Student: The target is a cysteine methyltransferase from a Candidatus Fermentithermobacillaceae bacterium, possibly just one domain of it: MFADIFEIVKQVPPGMVTTYGRIAQMAGYYGASRMVGRAMSEAPPGLPCHRVVNAQGRIAPCWPEQRALLEAEGVSFKANGCVDLAKHLW

The starting binder is a nanobody: QVQLQESGGGLVQAGGSLRLSCVASGRTDGLIYMVWFRQAPGKERKFVAAITGETTYYAESVKGRFTISRDNAKNTVHLQMNSLKPEDTAVYYCHSYDYRSRENYWGKGTQVTVSS

This is the structural model for those sequences.
């Protein structure tokens, strides 16, 4: 059951992001960032999935609105297209 | 497979209003976000608005004028467009990303034309 992962994702505030690895750590699944990625495929509507990025701040490559959603919340991006984690990492 | 079908486009004078609808059918259980994009001829598709659960998002250019809403019983998303401007002229596309399959679904689009 992935309910603890979903509860952590719910806590990410607008204007911030977190990473798959940090969610795994917070949920007690050390080294299991891929399991977090799998759990997200079962995410309910309303969960702020767009606020989850990889360790470098990279958004999902095939999700065209993810960047626009983050920008609408005040998240800034570096020139390489990754979220500026120095400012926005939760 | 998911099918998205837009309706409600048309010709309207500047300052007028239109209401777009998008009906989703098929395997809709993986569709977490419902999104409107728009595309003027020769330009890239641009984000307009999105809804997930009860949370809504808007591009800055439409904030305060457009309202996205969802009727979950009918698997339908609406875009109420008020105070329309000629710059809003575009084909409006309904879109959803299936997070499970990592697939993008697009409707065929509906033309909105705002005359000055």
């Amino acid at each position: 059951m992935f309910a603890d992962i979903f509860e952590i994702v719910k806590q990410v505030p607008p204007g911030m992001v977190t990473t798959y690895g940090r969610i795994a750590q917070m949920a007690g699944y050390y080294g299991a960032s891929r399991m977090v990625g799998r759990a997200m495929s079962e995410a309910p509507p309303g969960l702020p999935c767009h606020r989850v990025v990889n360790a470098q701040g990279r958004i999902a490559p095939c999700w065209p609105e993810q960047r626009a959603l983050l920008e609408a919340e005040g998240v800034s991006f570096k020139a390489n297209g990754c979220v500026d984690l120095a400012k926005h990492l939760w | 497979q998911v099918q998205l079908q837009e309706s409600g486009g048309g010709l309207v004078q500047a300052g007028g209003s239109l209401r777009l609808s998008c009906v989703a059918s098929g395997r809709t259980d993986g569709l977490i976000y419902m999104v409107w994009f728009r595309q003027a001829p020769g330009k890239e598709r641009k984000f307009v608005a999105a809804i997930t659960g009860e949370t809504t998002y808007y591009a800055e250019s439409v904030k305060g004028r457009f309202t996205i809403s969802r009727d979950n019983a009918k698997n339908t998303v609406h875009l109420q467009m008020n105070s329309l401007k000629p710059e809003d002229t575009a084909v409006y596309y309904c879109h959803s990303y299936d997070y499970r399959s990592r697939e993008n679904y697009w409707g065929k689009g509906t033309q909105v034309t705002v005359s000055s």

Where do they meet?

Tutor: The site includes the target's helical M40 to E42, the loop from A43 to H50, the loop residues C62 and W63, and a helical face running from P64 to E73. Nanobody positions are numbered sequentially along the chain. All structures and outcomes here are computed predictions, with no experimental check.

Student: The first step combines V35L in the binder's CDR1 with R100Y in CDR3. V35 rests against the target's E65, while R100 only grazes S41 and E42. What happens?

Tutor: The variant ranks far lower than the parent sequence, our best design so far, and is dropped. No reliable binding pose emerges. Leucine may crowd the space near E65, but either edit could be responsible.

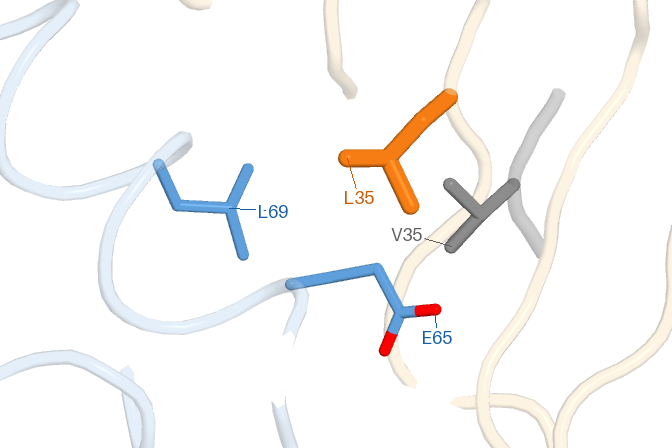
V35L near the target's E65 and L69, with the old side chain gray, the new one orange and target residues blue. The close-ups each come from a single predicted structure, whose polar contacts are dashed; a bond that most other predictions lack is treated as absent in the text.

Student: What about V35H with R100Q, again replacing the valine against E65 and the arginine near S41 and E42?

Tutor: Predicted affinity falls sharply, so the parent sequence stays. Again the complex cannot be placed with confidence, and the two edits cannot be separated.

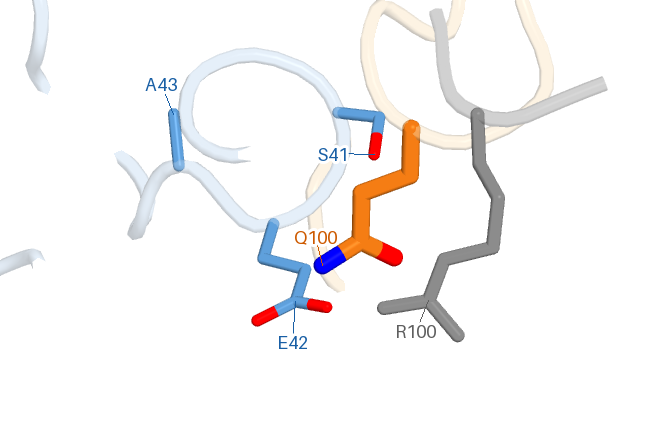
R100Q beside the target's S41, E42 and A43.

Student: Next come I32V and R100S. The binder's I32, in CDR1, lies against the target's A43, and R100 has its faint contact with S41 and E42.

Tutor: The pair is disfavored by the calculation and set aside. V32 sits against P45 instead, S100 merely brushes S41, and the binder's Y97 loses the target's C62. Both side chains are shorter, and serine also gives up a positive charge near the acidic E42, so either edit might contribute.

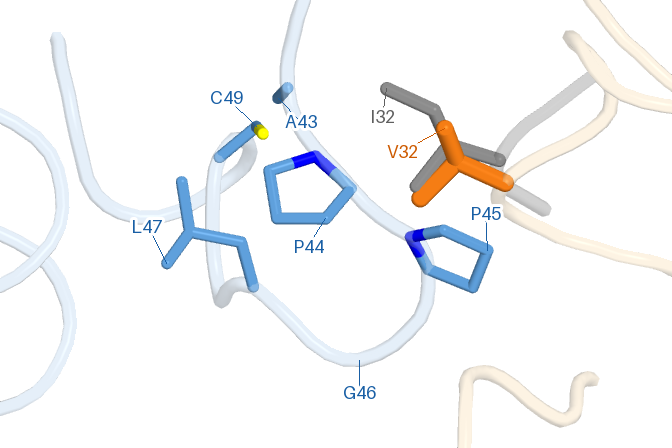
I32V with the target's A43, P44, P45, G46, L47 and C49.

Student: In CDR2, T52 touches the target's G46 and hydrogen-bonds to its backbone. How does T52Y do?

Tutor: It ranks lower, and threonine stays. Y52 leans on the target's H50 and gives up the G46 bond. The binder's Y57 loses H50, and its I32 shifts from A43 to P45. The ring seems too large to sit close to the loop, and may displace its neighbor.

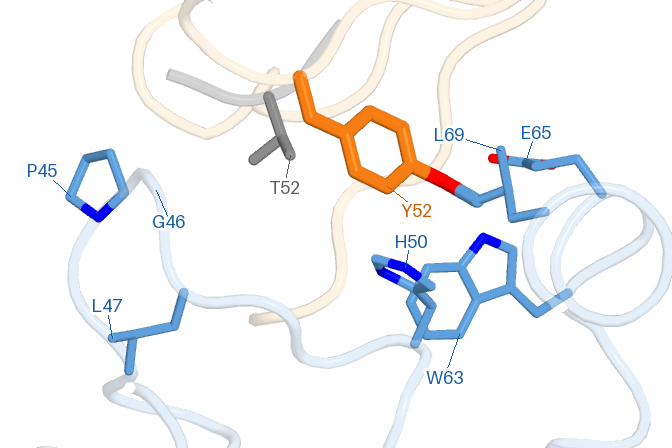
T52Y among target residues including G46, L47 and H50.

Student: And V35Y alone, at the valine that touches the target's E65?

Tutor: The predicted effect is strongly negative, with no trustworthy pose, and the edit is discarded. This time position 35 alone is responsible. All three larger replacements appear in variants that fare very poorly, which suggests little spare room there.

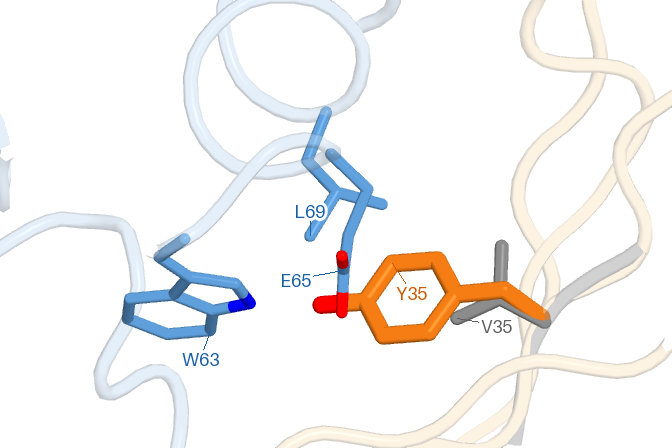
V35Y overlaid on the parent sequence's pose, near the target's W63, E65 and L69.

Student: Y33 in CDR1 hydrogen-bonds to the target's backbone at L47, C49 and H50, and to the H50 side chain. It also lies against W63 and L69. What does Y33I do?

Tutor: Predicted affinity drops steeply, so Y33 is retained. The variant has no dependable pose to inspect. Isoleucine has neither the hydroxyl nor the reach of tyrosine, so it probably cannot tie the target's loop to the nearby hydrophobic surface.

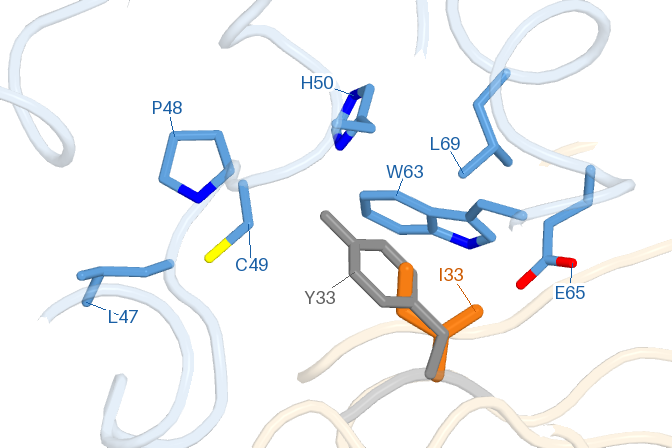
Y33I with target residues including L47, C49, H50, W63 and L69.

Student: Y99L changes a CDR3 tyrosine that contacts the target's M40, S41 and W63. How does it compare?

Tutor: It ranks higher and becomes the parent sequence. L99 keeps W63 and trades M40 and S41 for C49, while the binder's I32 picks up P45. Cysteine and tryptophan offer a largely nonpolar surface, which may suit a side chain without a hydroxyl.

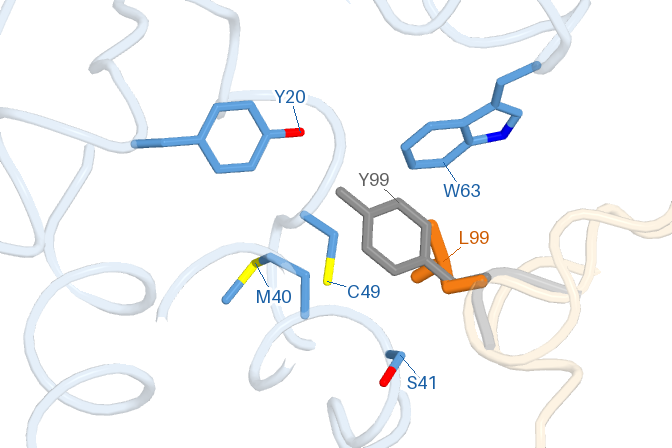
Y99L with the target's Y20, M40, S41, C49 and W63.

Student: With L99 in place, the binder's I32 rests on the target's P44 and P45. What about I32V by itself?

Tutor: The ranking is essentially unchanged, and I32 remains. Valine only skims A43 through G46, so isoleucine's packing apparently contributes little. That points toward R100S as the cost in the earlier pair, although the parent sequence was different then.

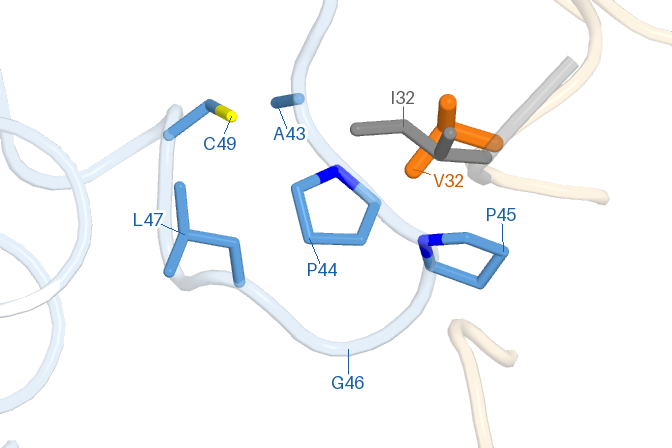
I32V beside the target's A43 to L47 and C49.

Student: And I32R, replacing that same isoleucine on P44 and P45?

Tutor: Predicted affinity rises, and R32 is carried forward. Arginine keeps both prolines and adds a hydrogen bond to the target's A43 backbone, although the binder's T52 loses its hold on G46. Its long stem can lie along the prolines while its tip donates to a backbone oxygen, a plausible source of the gain.

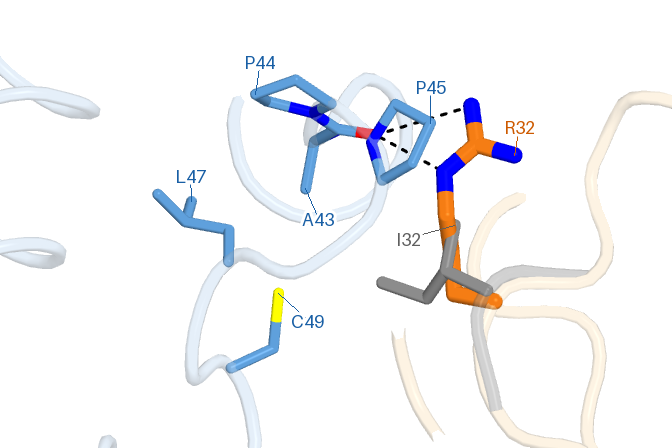
I32R with the target's A43, P44, P45, L47 and C49.

Student: Y57 in CDR2 now hydrogen-bonds to the target's H50 and E73 and presses against L69 and E73. What comes of Y57I?

Tutor: The predicted effect is neutral, so the parent sequence keeps Y57. Isoleucine makes no hydrogen bonds but contacts H50, L69, A72 and E73. Elsewhere, the binder's F47 gains A72, H95 gains packing against E65 and R102 gains C62, while V35 and F47 leave E65 and F37 leaves P64. The gains and losses seem to balance.

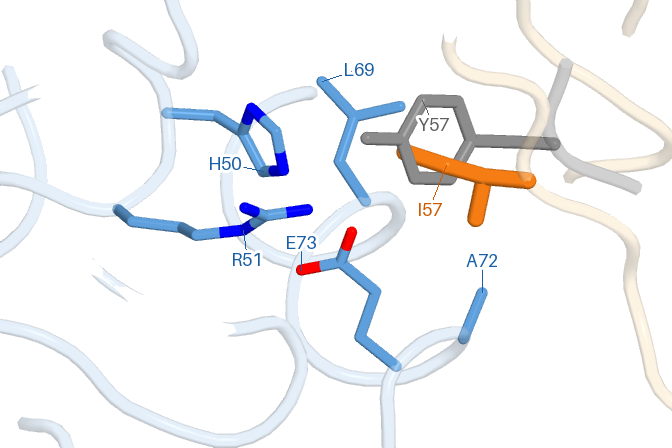
Y57I with the target's H50, R51, L69, A72 and E73.

Student: The next step pairs G53N in CDR2 with Y97L in CDR3. G53 hardly reaches the target's G46, and Y97 lies against C62 and W63.

Tutor: The calculation disfavors the pair, and neither edit is kept. N53 meets P45, and the binder's W106 gains P64. However, L97 holds only W63, and L99 loses both C49 and W63. The ring at 97 may help organize CDR3, though replacing a flexible glycine could also hurt.

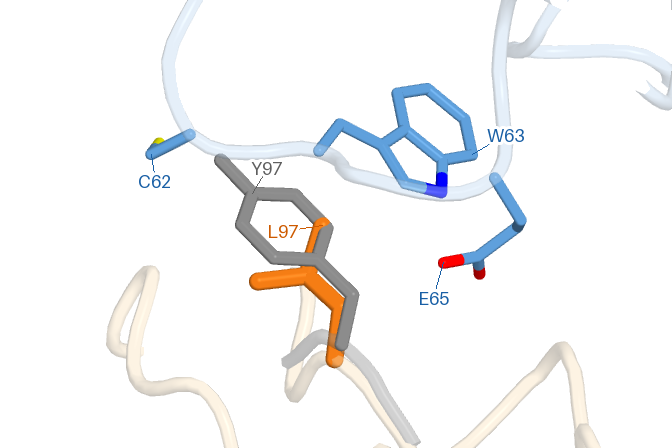
Y97L beside the target's C62, W63 and E65.

Student: What about R32N with Y58V? R32 bonds to the target's A43 backbone and covers P44 and P45, while Y58 in CDR2 just brushes A72.

Tutor: This variant ranks lower and is dropped. N32 retains only P45, and V58 has no consistent target contact, though the binder's T52 regains its G46 bond. Asparagine may be too short to do arginine's job, but Y58V could share the cost.

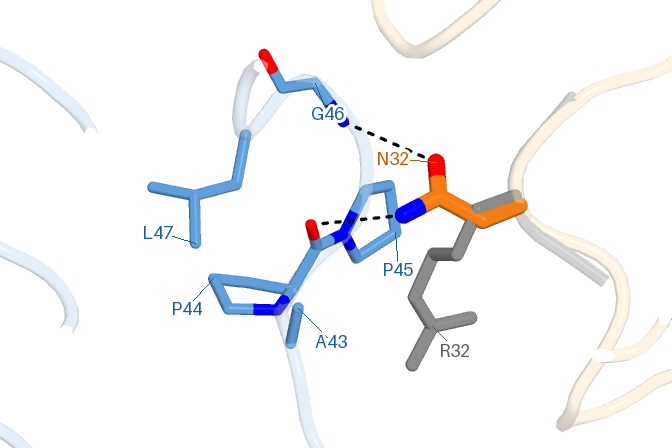
R32N along the target's A43 to L47.

Student: R100 still only grazes the target's S41 and E42. How does R100T fare alone?

Tutor: Predicted affinity falls, so arginine stays. T100 forms a hydrogen bond to the S41 backbone, but the binder's R32 loses P44. A new bond does not guarantee a better design. Arginine's attraction to E42 may matter even without close contact, which fits the lower ranking of every variant that replaces it.

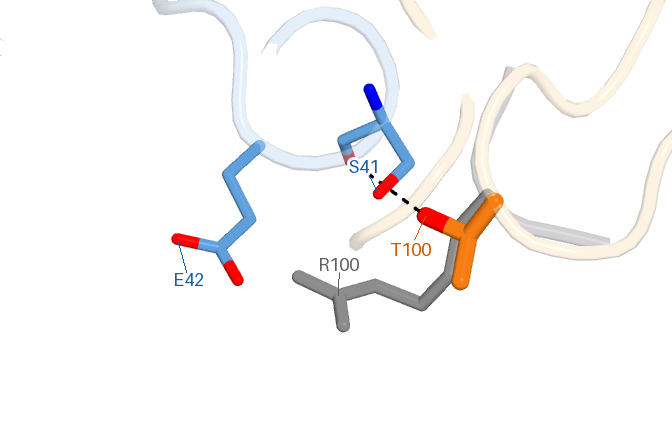
R100T next to the target's S41 and E42.

Student: Now Y57I comes with L99F. Y57 bonds to the target's H50 and E73 and touches L69, while L99 sits against C49 and W63.

Tutor: The combination is favored by the calculation, and both edits enter the parent sequence. I57 contacts H50 and E73, and F99 keeps C49 and W63. The binder's R32 adds a bond to the S41 backbone and trades P44 for A43. Its F47 gains A72, while V35 loses E65 and F37 loses P64.

Since Y57I alone was neutral on the same parent sequence, L99F probably drives the gain, though the edits may cooperate. Phenylalanine could fill this nonpolar spot better than leucine while still avoiding tyrosine's hydroxyl.

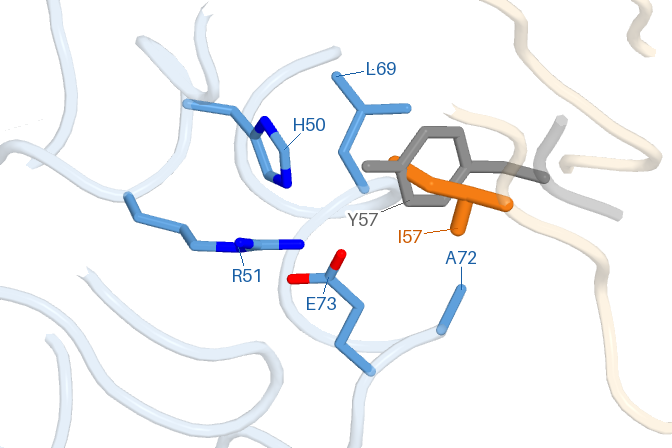
Y57I beside the target's H50, R51, L69, A72 and E73.

Student: R32 now bonds to the target's backbone at S41 and A43 and lies against A43 and P45. What does R32E do?

Tutor: The variant ranks much lower, and R32 is retained. E32 barely reaches P44 and P45. The binder's T52 loses the packing on G46 it had recovered, and R100 loses a salt bridge to E42 that is present in this parent sequence. Glutamate cannot donate hydrogen bonds to backbone oxygens, and its negative charge is probably unwelcome near E42.

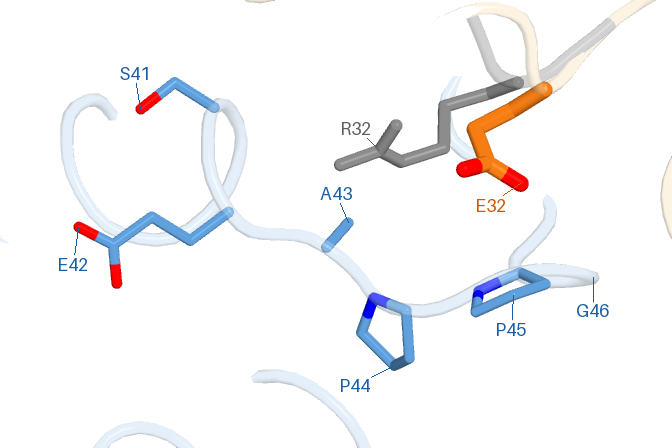
R32E along the target's S41 to G46.

Student: And Y97F, at the binder's tyrosine against the target's C62 and W63?

Tutor: Predicted affinity holds about level, so Y97 stays. F97 keeps both contacts. The binder's H95 gains a hydrogen bond to E65, while R32 loses its bond to S41. The ring appears sufficient here, with the hydroxyl adding little.

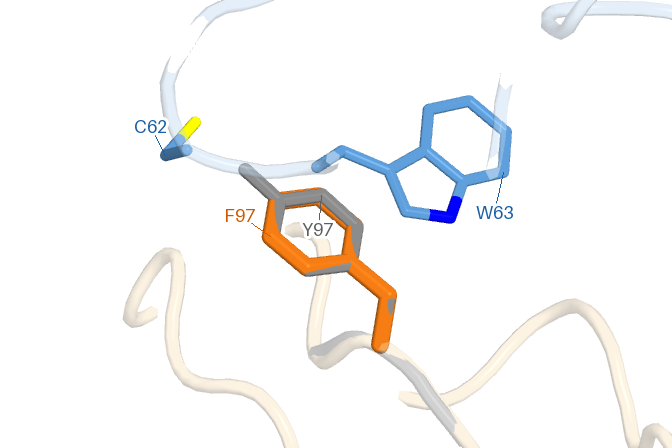
Y97F against the target's C62 and W63.

Student: Which design is best overall?

Tutor: The one carrying I32R, Y57I and Y99F, the last reached by way of leucine. It ranks far higher than the start, and its interface is predicted with confidence: QVQLQESGGGLVQAGGSLRLSCVASGRTDGLRYMVWFRQAPGKERKFVAAITGETTIYAESVKGRFTISRDNAKNTVHLQMNSLKPEDTAVYYCHSYDFRSRENYWGKGTQVTVSS

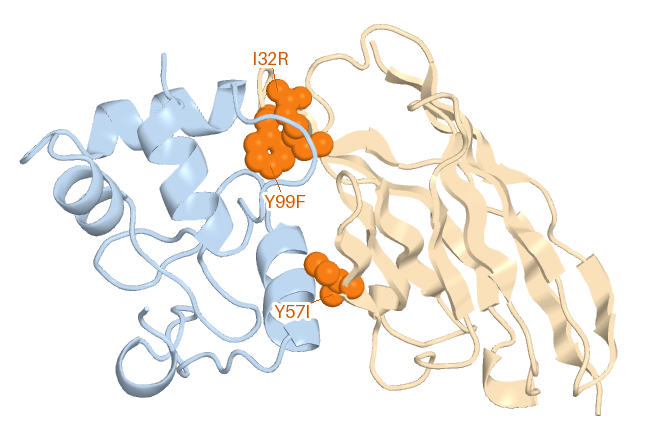
The whole final complex, with the target pale blue, the binder pale orange and side chains that differ from the start as orange spheres.

Student: So what does this target want from a binder?

Tutor: The predictions favor hydrogen-bond donors facing the target's backbone from S41 to H50. The binder's Y33 anchors L47, C49 and H50, the long, positive R32 reaches S41 and A43, and the small T52 meets G46. R100 supplies a positive charge beside E42.

Around the target's W63, they favor nonpolar packing: phenylalanine at binder position 99, also touching C49, and tyrosine or phenylalanine at 97, also touching C62. Position 57 accepts tyrosine or isoleucine. The framework's F37, F47 and W106 cover the helix from E65 to A72, though no step tests them.

The calculation argues against enlarging V35, putting a bulky ring at 52, or replacing Y33 with an aliphatic residue. It also disfavors giving up R100 and, strongly, placing a negative charge at 32.